Editing a minibinder against a BFN domain-containing protein

The target, a BFN domain-containing protein from the Bacteroidota/Chlorobiota group, had this sequence: MKKKRLEIVGMSYSQSQTGAYALILGSPGEKRRLPIIIGGAEAQSIAMELEKMKPARPLTHDLFKSLADHFMISVKEVLINKFEEGIFFSVLLCEHLGEITEIDSRTSDAVAIALRFNCPIFVDEAILEEAGIVMEDEPIGEDPEADIELPKTRKSKSQYADFTEAQLNEMLKVAIEKENYEEASHLRDELSKRNLE

The starting design, a helical minibinder of 87 residues, had this sequence: GYQEVERRMERLMARGDRLAADDPEFRRAYERKKRVVRAEFERLKRKYLAAGDPDGLFLYRLINYHNMRYYVDLLEEFLEAKRAAAQ

Predicted complex (target, then binder):
Amino acid sequence: MKKKRLEIVGMSYSQSQTGAYALILGSPGEKRRLPIIIGGAEAQSIAMELEKMKPARPLTHDLFKSLADHFMISVKEVLINKFEEGIFFSVLLCEHLGEITEIDSRTSDAVAIALRFNCPIFVDEAILEEAGIVMEDEPIGEDPEADIELPKTRKSKSQYADFTEAQLNEMLKVAIEKENYEEASHLRDELSKRNLE
Amino acid sequence: GYQEVERRMERLMARGDRLAADDPEFRRAYERKKRVVRAEFERLKRKYLAAGDPDGLFLYRLINYHNMRYYVDLLEEFLEAKRAAAQ
Repeated sequence: MKKKRLEIVGMSYSQSQTGAYALILGSPGEKRRLPIIIGGAEAQSIAMELEKMKPARPLTHDLFKSLADHFMISVKEVLINKFEEGIFFSVLLCEHLGEITEIDSRTSDAVAIALRFNCPIFVDEAILEEAGIVMEDEPIGEDPEADIELPKTRKSKSQYADFTEAQLNEMLKVAIEKENYEEASHLRDELSKRNLE
Repeated sequence: GYQEVERRMERLMARGDRLAADDPEFRRAYERKKRVVRAEFERLKRKYLAAGDPDGLFLYRLINYHNMRYYVDLLEEFLEAKRAAAQ
């Protein structure tokens, strides 16, 4: 099984679509990002949970969590396991009384649920290869009228895989001296990943 | 609400200002990022107010805040790595 853990890197919105937003998933040392189109309600649910803001009334995903808790159901992980015709599919790996069940879910809902259960989000690497995109840094101040601005913290695992820790540290010094902070961020992430192994 | 997001943005900017003050190289990048974020928000704020859509404005500002927080967190991690490498 070839799956990769993802984190939420950021979110964006579209000026031309009514209530259309993008959820940007990525991982340390990975240059590609997985952009997932989501609705406004899911975007609100995800953003509020990420920032630990409480709405006046429970959102749908809060209700889901409360219901699951009441019946002693836990969500152990989310896996993005299918991509067809622009649509991402996910499964929730649920546990109840020691029994494991996979439940089909829209990826937007699965991410909102994963945040509430504080469980990992994974993707099949084949899907990341098929649907992942490399997001280039946006030049600062080039287009202040842009409707969507995504975080510019992409990393490429393969770009740095053949370098030793000493080489990466030297590259980090050079990137800092040249004010190439995007590359420096990628190098720092690669160093951090290696120290956790 | 919206006022809570604005208070959080103010605290975040104060934190970013402190981080950037310690390193001139990062100060320039941070100040540029801050200028872009402010300009984008002011432009879109006008659009949402003209449309009478306060829920959309709240959500946009919340996303805007989250993305900036991610940036400032990375800035802090980067400065810590630079400090460690200097030892």

The site combined a strand surface of the target (Val9, Met11, Tyr13 and Tyr21) with a helix running from Gly40 to Glu51 and a loop bearing Met53. The binder's third helix covered most of it. Its first helix met the target's Met53 through Glu4, Val5 and Arg8, and its second reached the target's Tyr13 through Leu44.

All structures and binding outcomes here were computed, and none was measured. Each mutant was built on the best design so far, called the incumbent, and compared with it. Edited residues always belong to the binder.

Mutant 1. The edit was aspartate in place of Tyr60, a third-helix residue that rested against the target's Tyr13. Predicted affinity stood far below that of the incumbent. The mutant could not be placed reliably on the target, so its contacts were unknown. A short, charged side chain probably made a poor substitute for a ring that could shield a neighbouring ring from water.

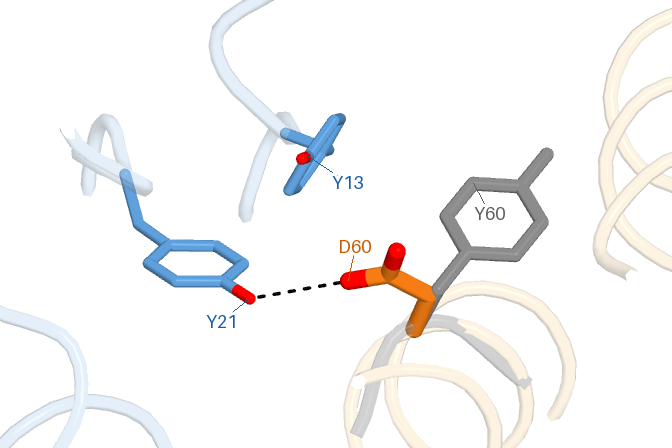
Aspartate in place of Tyr60 is shown near the target's Tyr13 and Tyr21, with the old side chain gray, the new one orange and target residues blue. The close-ups each come from a single predicted structure, whose polar contacts are dashed; some don't hold up in repeat predictions, and the text doesn't count them.

Mutant 2. Aspartate in place of Tyr60 was paired with arginine in place of Leu74. Tyr60 lay against the target's Tyr13, while Leu74, farther along the same helix, had no regular partner on the target. This form was predicted to grip far less tightly, and its position was uncertain. Since the aspartate had done as much alone, the result said little about the arginine.

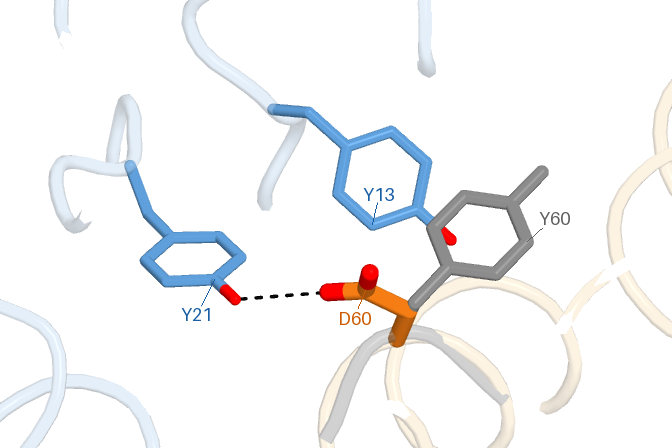
Aspartate in place of Tyr60 is shown with the target's Tyr13 and Tyr21.

Mutant 3. The edits were arginine in place of Gly56 and arginine in place of Leu74, both at third-helix positions without a consistent target contact. In the model, the pair appeared to impair binding severely, and no dependable arrangement of the complex emerged. Either long, charged side chain might have disturbed the binder's own packing, but this mutant could not separate them.

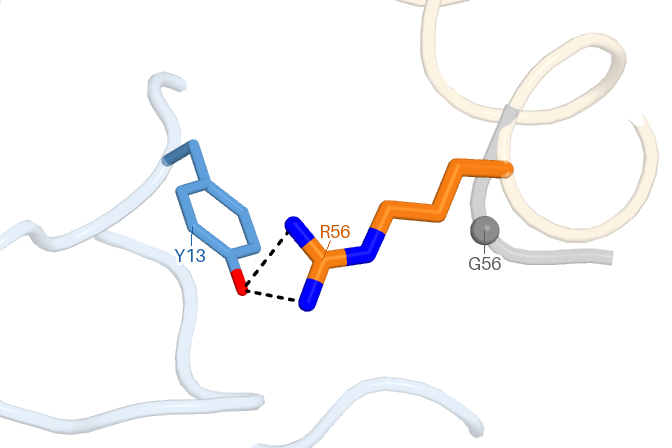
Arginine in place of Gly56 is shown with the target's Tyr13.

Mutant 4. This mutant carried tyrosine in place of Leu59 and phenylalanine in place of Asn67. Leu59 nestled against the target's Tyr21, Gly40, Ala43 and Gln44, and Asn67 formed a hydrogen bond to the backbone of the target's Met11. The edits seemed to diminish predicted affinity greatly, leaving the binder's placement in doubt. A rigid ring might have fitted badly at position 59, and phenylalanine could not supply a side-chain hydrogen bond at 67. Neither explanation was tested separately.

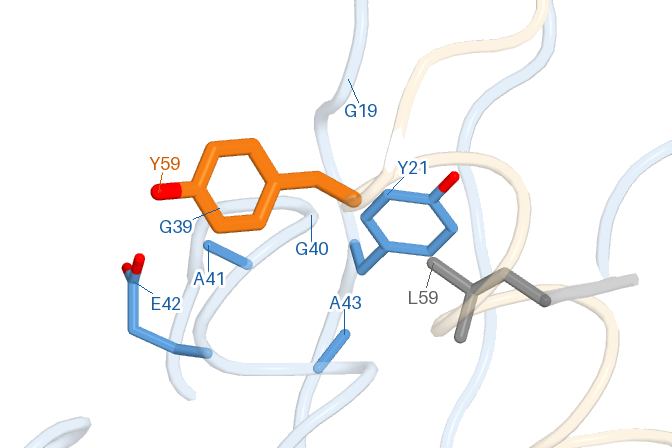
Tyrosine in place of Leu59, with the mutant laid onto the earlier design's pose, is shown near target residues including Tyr21, Gly40 and Ala43.

Mutant 5. The edit was arginine in place of Glu77, a third-helix residue with no lasting hold on the target. Computed affinity stood about level with that of the incumbent. The arginine found no stable partner either, although the binder shifted, bringing its Ala29 against the target's Ile140 and its Arg32 into a salt bridge with the target's Asp143. Those additions brought no clear benefit, and the edit was not kept.

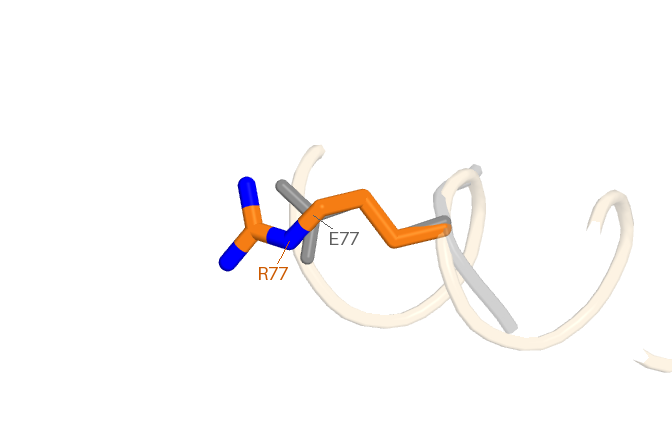
Arginine in place of Glu77 is shown with the old binder laid onto the new pose and no target residue close enough to draw.

Mutant 6. Here the only edit was arginine in place of Leu74, which had no regular contact with the target. This form was predicted to hold the target far less tightly and could not be positioned with any certainty. Lost contacts did not explain the result; perhaps the leucine helped hold the binder's helices together. Because this edit sufficed for a large loss, mutant 3 offered no separate verdict on Gly56.

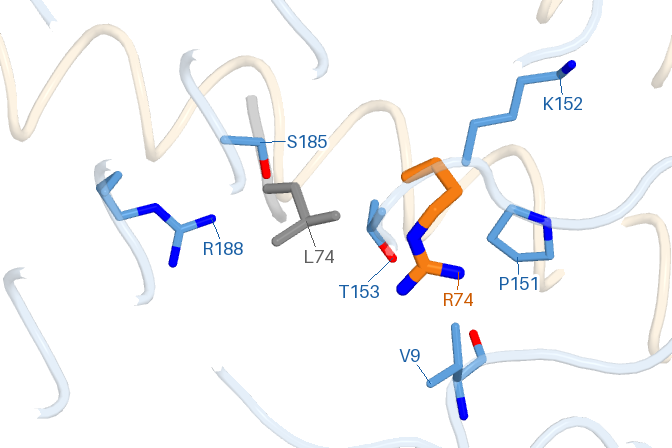
Arginine in place of Leu74, with the mutant laid onto the earlier design's pose, is shown near target residues including Val9, Pro151 and Arg188.

Mutant 7. The edit was phenylalanine in place of Gly1, at the binder's amino terminus, which only grazed the target's Met53. In the model, it appeared to impair binding, though less severely than the earlier losses. The ring lay against the target's Met48, Met53, Lys54 and Pro55, and the binder shifted. Accommodating the ring may have compromised the fit elsewhere, but the added contacts did not themselves explain the decline.

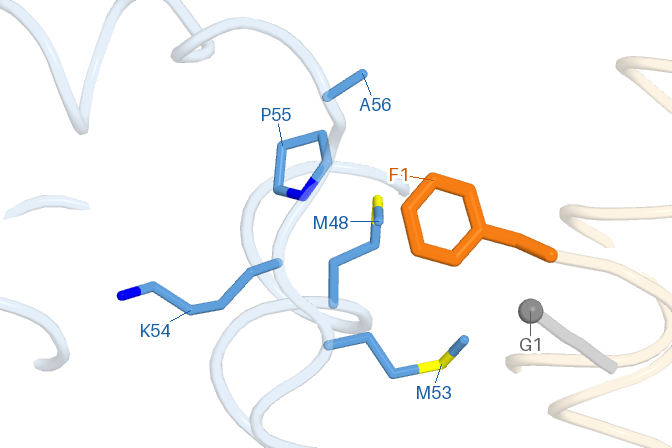
Phenylalanine in place of Gly1 is shown with the target's Met48, Met53, Lys54, Pro55 and Ala56.

Mutant 8. The edit was isoleucine in place of Leu62, which sat on the third helix against the target's Ala47, Met48 and Glu51. It seemed to diminish predicted affinity sharply, and no trustworthy placement was found. The two amino acids are equal in size and similarly hydrophobic, so shape was the likely cause. Isoleucine branches nearer the backbone, which can spoil a close fit between helices.

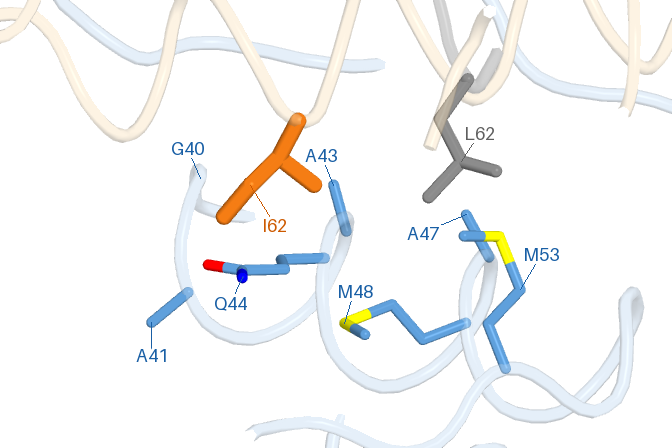
Isoleucine in place of Leu62, with the mutant laid onto the earlier design's pose, is shown near target residues including Gln44, Ala47 and Met48.

Mutant 9. The edits were arginine in place of Glu25 and arginine in place of Tyr70. Glu25, on the second helix, had no consistent target partner, while Tyr70, on the third, leaned on the target's Val9. Predicted affinity stood above that of the incumbent, and this mutant took over with both edits. Arg70 kept the Val9 contact and added hydrogen bonds to the backbone of the target's Ile8 and Val9, while Arg25 made no regular contact. The binder shifted, its Phe58 meeting the target's Gln44 and its Leu62 leaving the target's Glu51. Arginine plausibly suited the strand because its stem can pack while its tip donates hydrogen bonds, but neither edit could be credited alone.

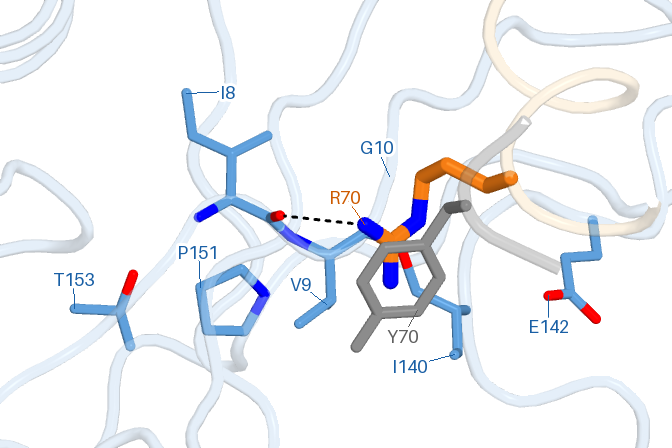
Arginine in place of Tyr70 is shown near target residues including Ile8, Val9 and Gly10.

Mutant 10. The edit was arginine in place of Lys47, on the second helix. In the new incumbent, this lysine hydrogen-bonded to the backbone of the target's Gln15 and Ser16 and touched its Thr18. The arginine form was predicted to grip far less tightly. The new side chain merely brushed Gln15, and the binder moved: its Glu40 and Leu44 lost the target's Tyr13, and its Tyr48 lost the target's Thr18. Lysine's compact tip probably fitted this loop in a way that arginine's broad, flat one could not, despite their equal charge.

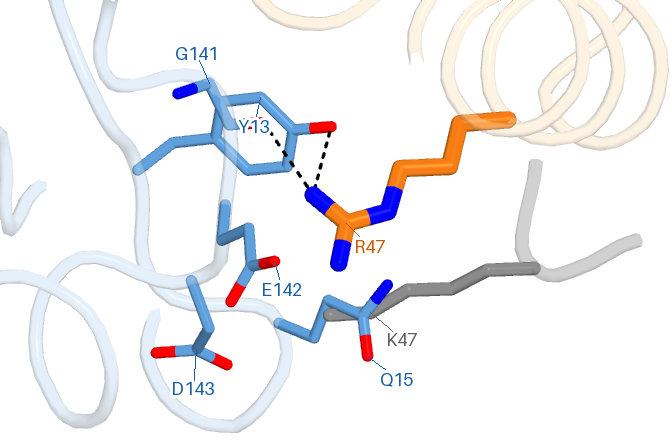
Arginine in place of Lys47, with the old binder laid onto the new pose, is shown near target residues including Tyr13, Gln15 and Glu142.

Mutant 11. Alanine in place of Val36, on the second helix, was combined with arginine in place of Leu74. Neither original residue touched the target consistently. In the model, the pair appeared to impair binding greatly, with no reliable placement of the binder. This echoed mutant 6, so the arginine was the likely cause and the alanine's own effect remained unknown.

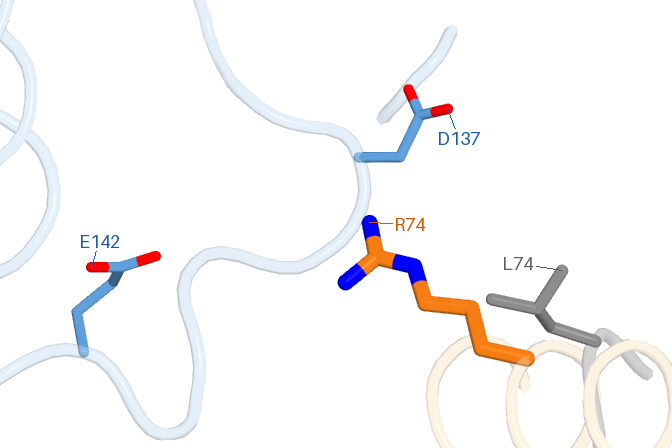
Arginine in place of Leu74 is shown with the target's Asp137 and Glu142.

Mutant 12. The edit was arginine in place of Leu59, which lay against the target's Tyr21, Gly40, Ala43 and Gln44. It seemed to enhance predicted affinity, and this mutant became the incumbent, retaining Arg25 and Arg70. Arg59 gave up Tyr21 and Ala43 but stayed against Gly40 and Gln44, forming a hydrogen bond with the latter. The binder's Leu62 traded the target's Met48 for Gln44, and its His66 gained the target's Met11. A flexible stem with a polar tip apparently suited this partly polar patch. The tyrosine of mutant 4 was also large and polar-tipped, but it was stiffer and had come with a second edit.

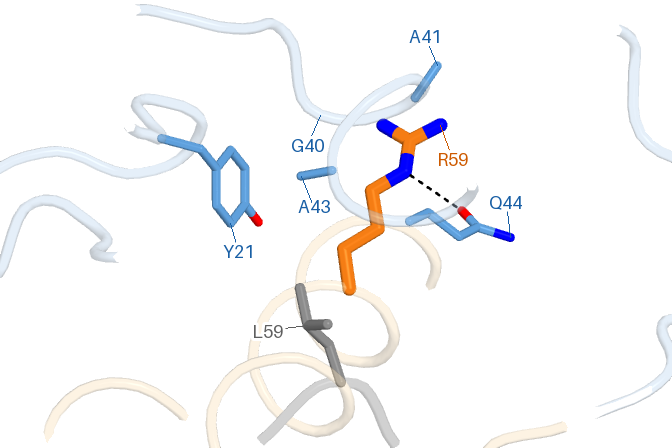
Arginine in place of Leu59 is shown with the target's Tyr21, Gly40, Ala41, Ala43 and Gln44.

Mutant 13. The edit was glutamate in place of Pro54, which sat at the start of the third helix without a regular target partner. Computed affinity stood about level with that of the incumbent, and the edit was not kept. The glutamate also stayed out of the interface. Both residues suit the first turn of a helix, which may explain the tolerance.

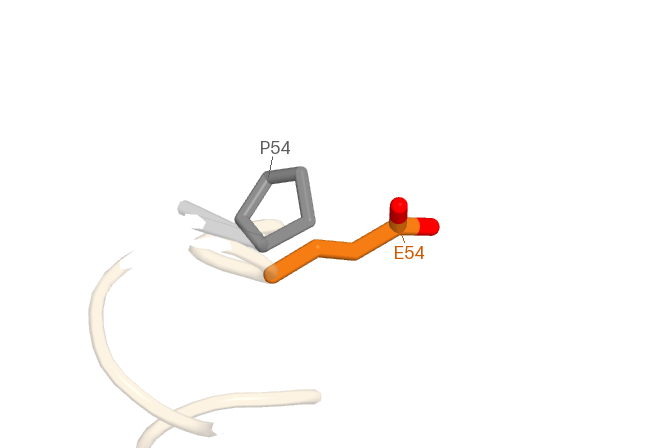
Glutamate in place of Pro54 is shown with no target residue close enough to draw.

Mutant 14. The edits were arginine in place of Gly56 and leucine in place of Asn64. In the incumbent, Gly56 just skimmed the target's Tyr21, and Asn64 hydrogen-bonded to the target's Tyr13. This form was predicted to grip far less tightly, and its position was unresolved. Leucine could not make that hydrogen bond, and arginine might have crowded a space that glycine left open. The blame could not be divided between them.

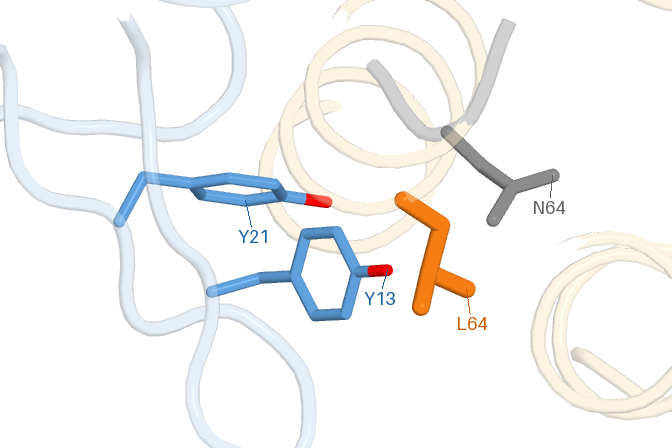
Leucine in place of Asn64, with the mutant laid onto the earlier design's pose, is shown with the target's Tyr13 and Tyr21.

Mutant 15. The edit was asparagine in place of Arg25, a second-helix residue with no consistent target contact. In the model, it appeared to impair binding severely. The asparagine likewise found no partner, but the binder shifted and its His66 lost the target's Met11. Local contacts did not explain so large a change. An indirect effect through charge or helix stability was possible, a further reason not to credit Arg70 alone for mutant 9.

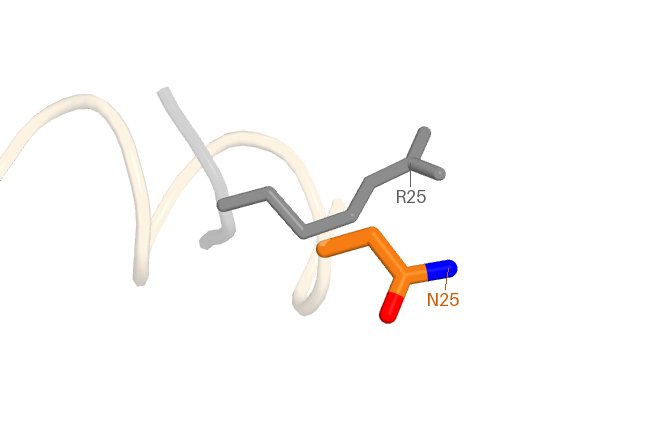
Asparagine in place of Arg25 is shown with the old binder laid onto the new pose and no target residue close enough to draw.

The best design overall was mutant 12, with arginine in place of Glu25, Leu59 and Tyr70. It was predicted to bind far better than the starting design, and its interface was modelled with confidence.

Its sequence was: GYQEVERRMERLMARGDRLAADDPRFRRAYERKKRVVRAEFERLKRKYLAAGDPDGLFRYRLINYHNMRRYVDLLEEFLEAKRAAAQ

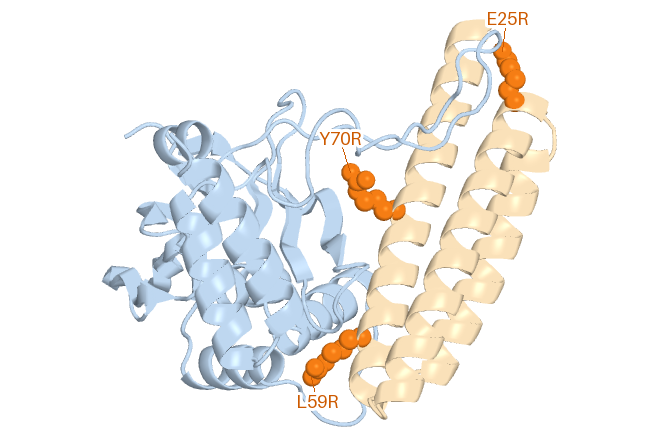
The whole final complex is shown with the target pale blue, the binder pale orange and the side chains that differ from the start as orange spheres.

For this target, the predictions favored a third helix with closely fitted nonpolar side chains: Tyr60 against the target's Tyr13, and leucine rather than isoleucine at 62, against the target's Gln44 and Ala47. Ile63, never edited, lay between them against the target's Met11, Tyr13, Tyr21 and Ala43. Long hydrogen-bond donors flanked this patch, with Arg59 at the target's Gln44 and Arg70 at the backbone of its Val9, the latter favored in company with Arg25. The binder's Asn64 and Asn67 bonded to the target's Tyr13 and Met11 backbone, and its His66 and Arg69 engaged the target's Glu51, though none was tested alone. On the second helix, the predictions preferred lysine to arginine at 47, beside the target's Ser16 loop.

The changes to avoid, by the same predictions, were aspartate at 60, a bulky ring at 1, and the paired edits that replaced either asparagine with a nonpolar residue. Arginine at 74 and asparagine at 25 were also strongly disfavored although neither position had a regular target contact, whereas the edits at 54 and 77 were tolerated. The predictions thus favored keeping Leu74 and Arg25 along with the residues that met the target directly.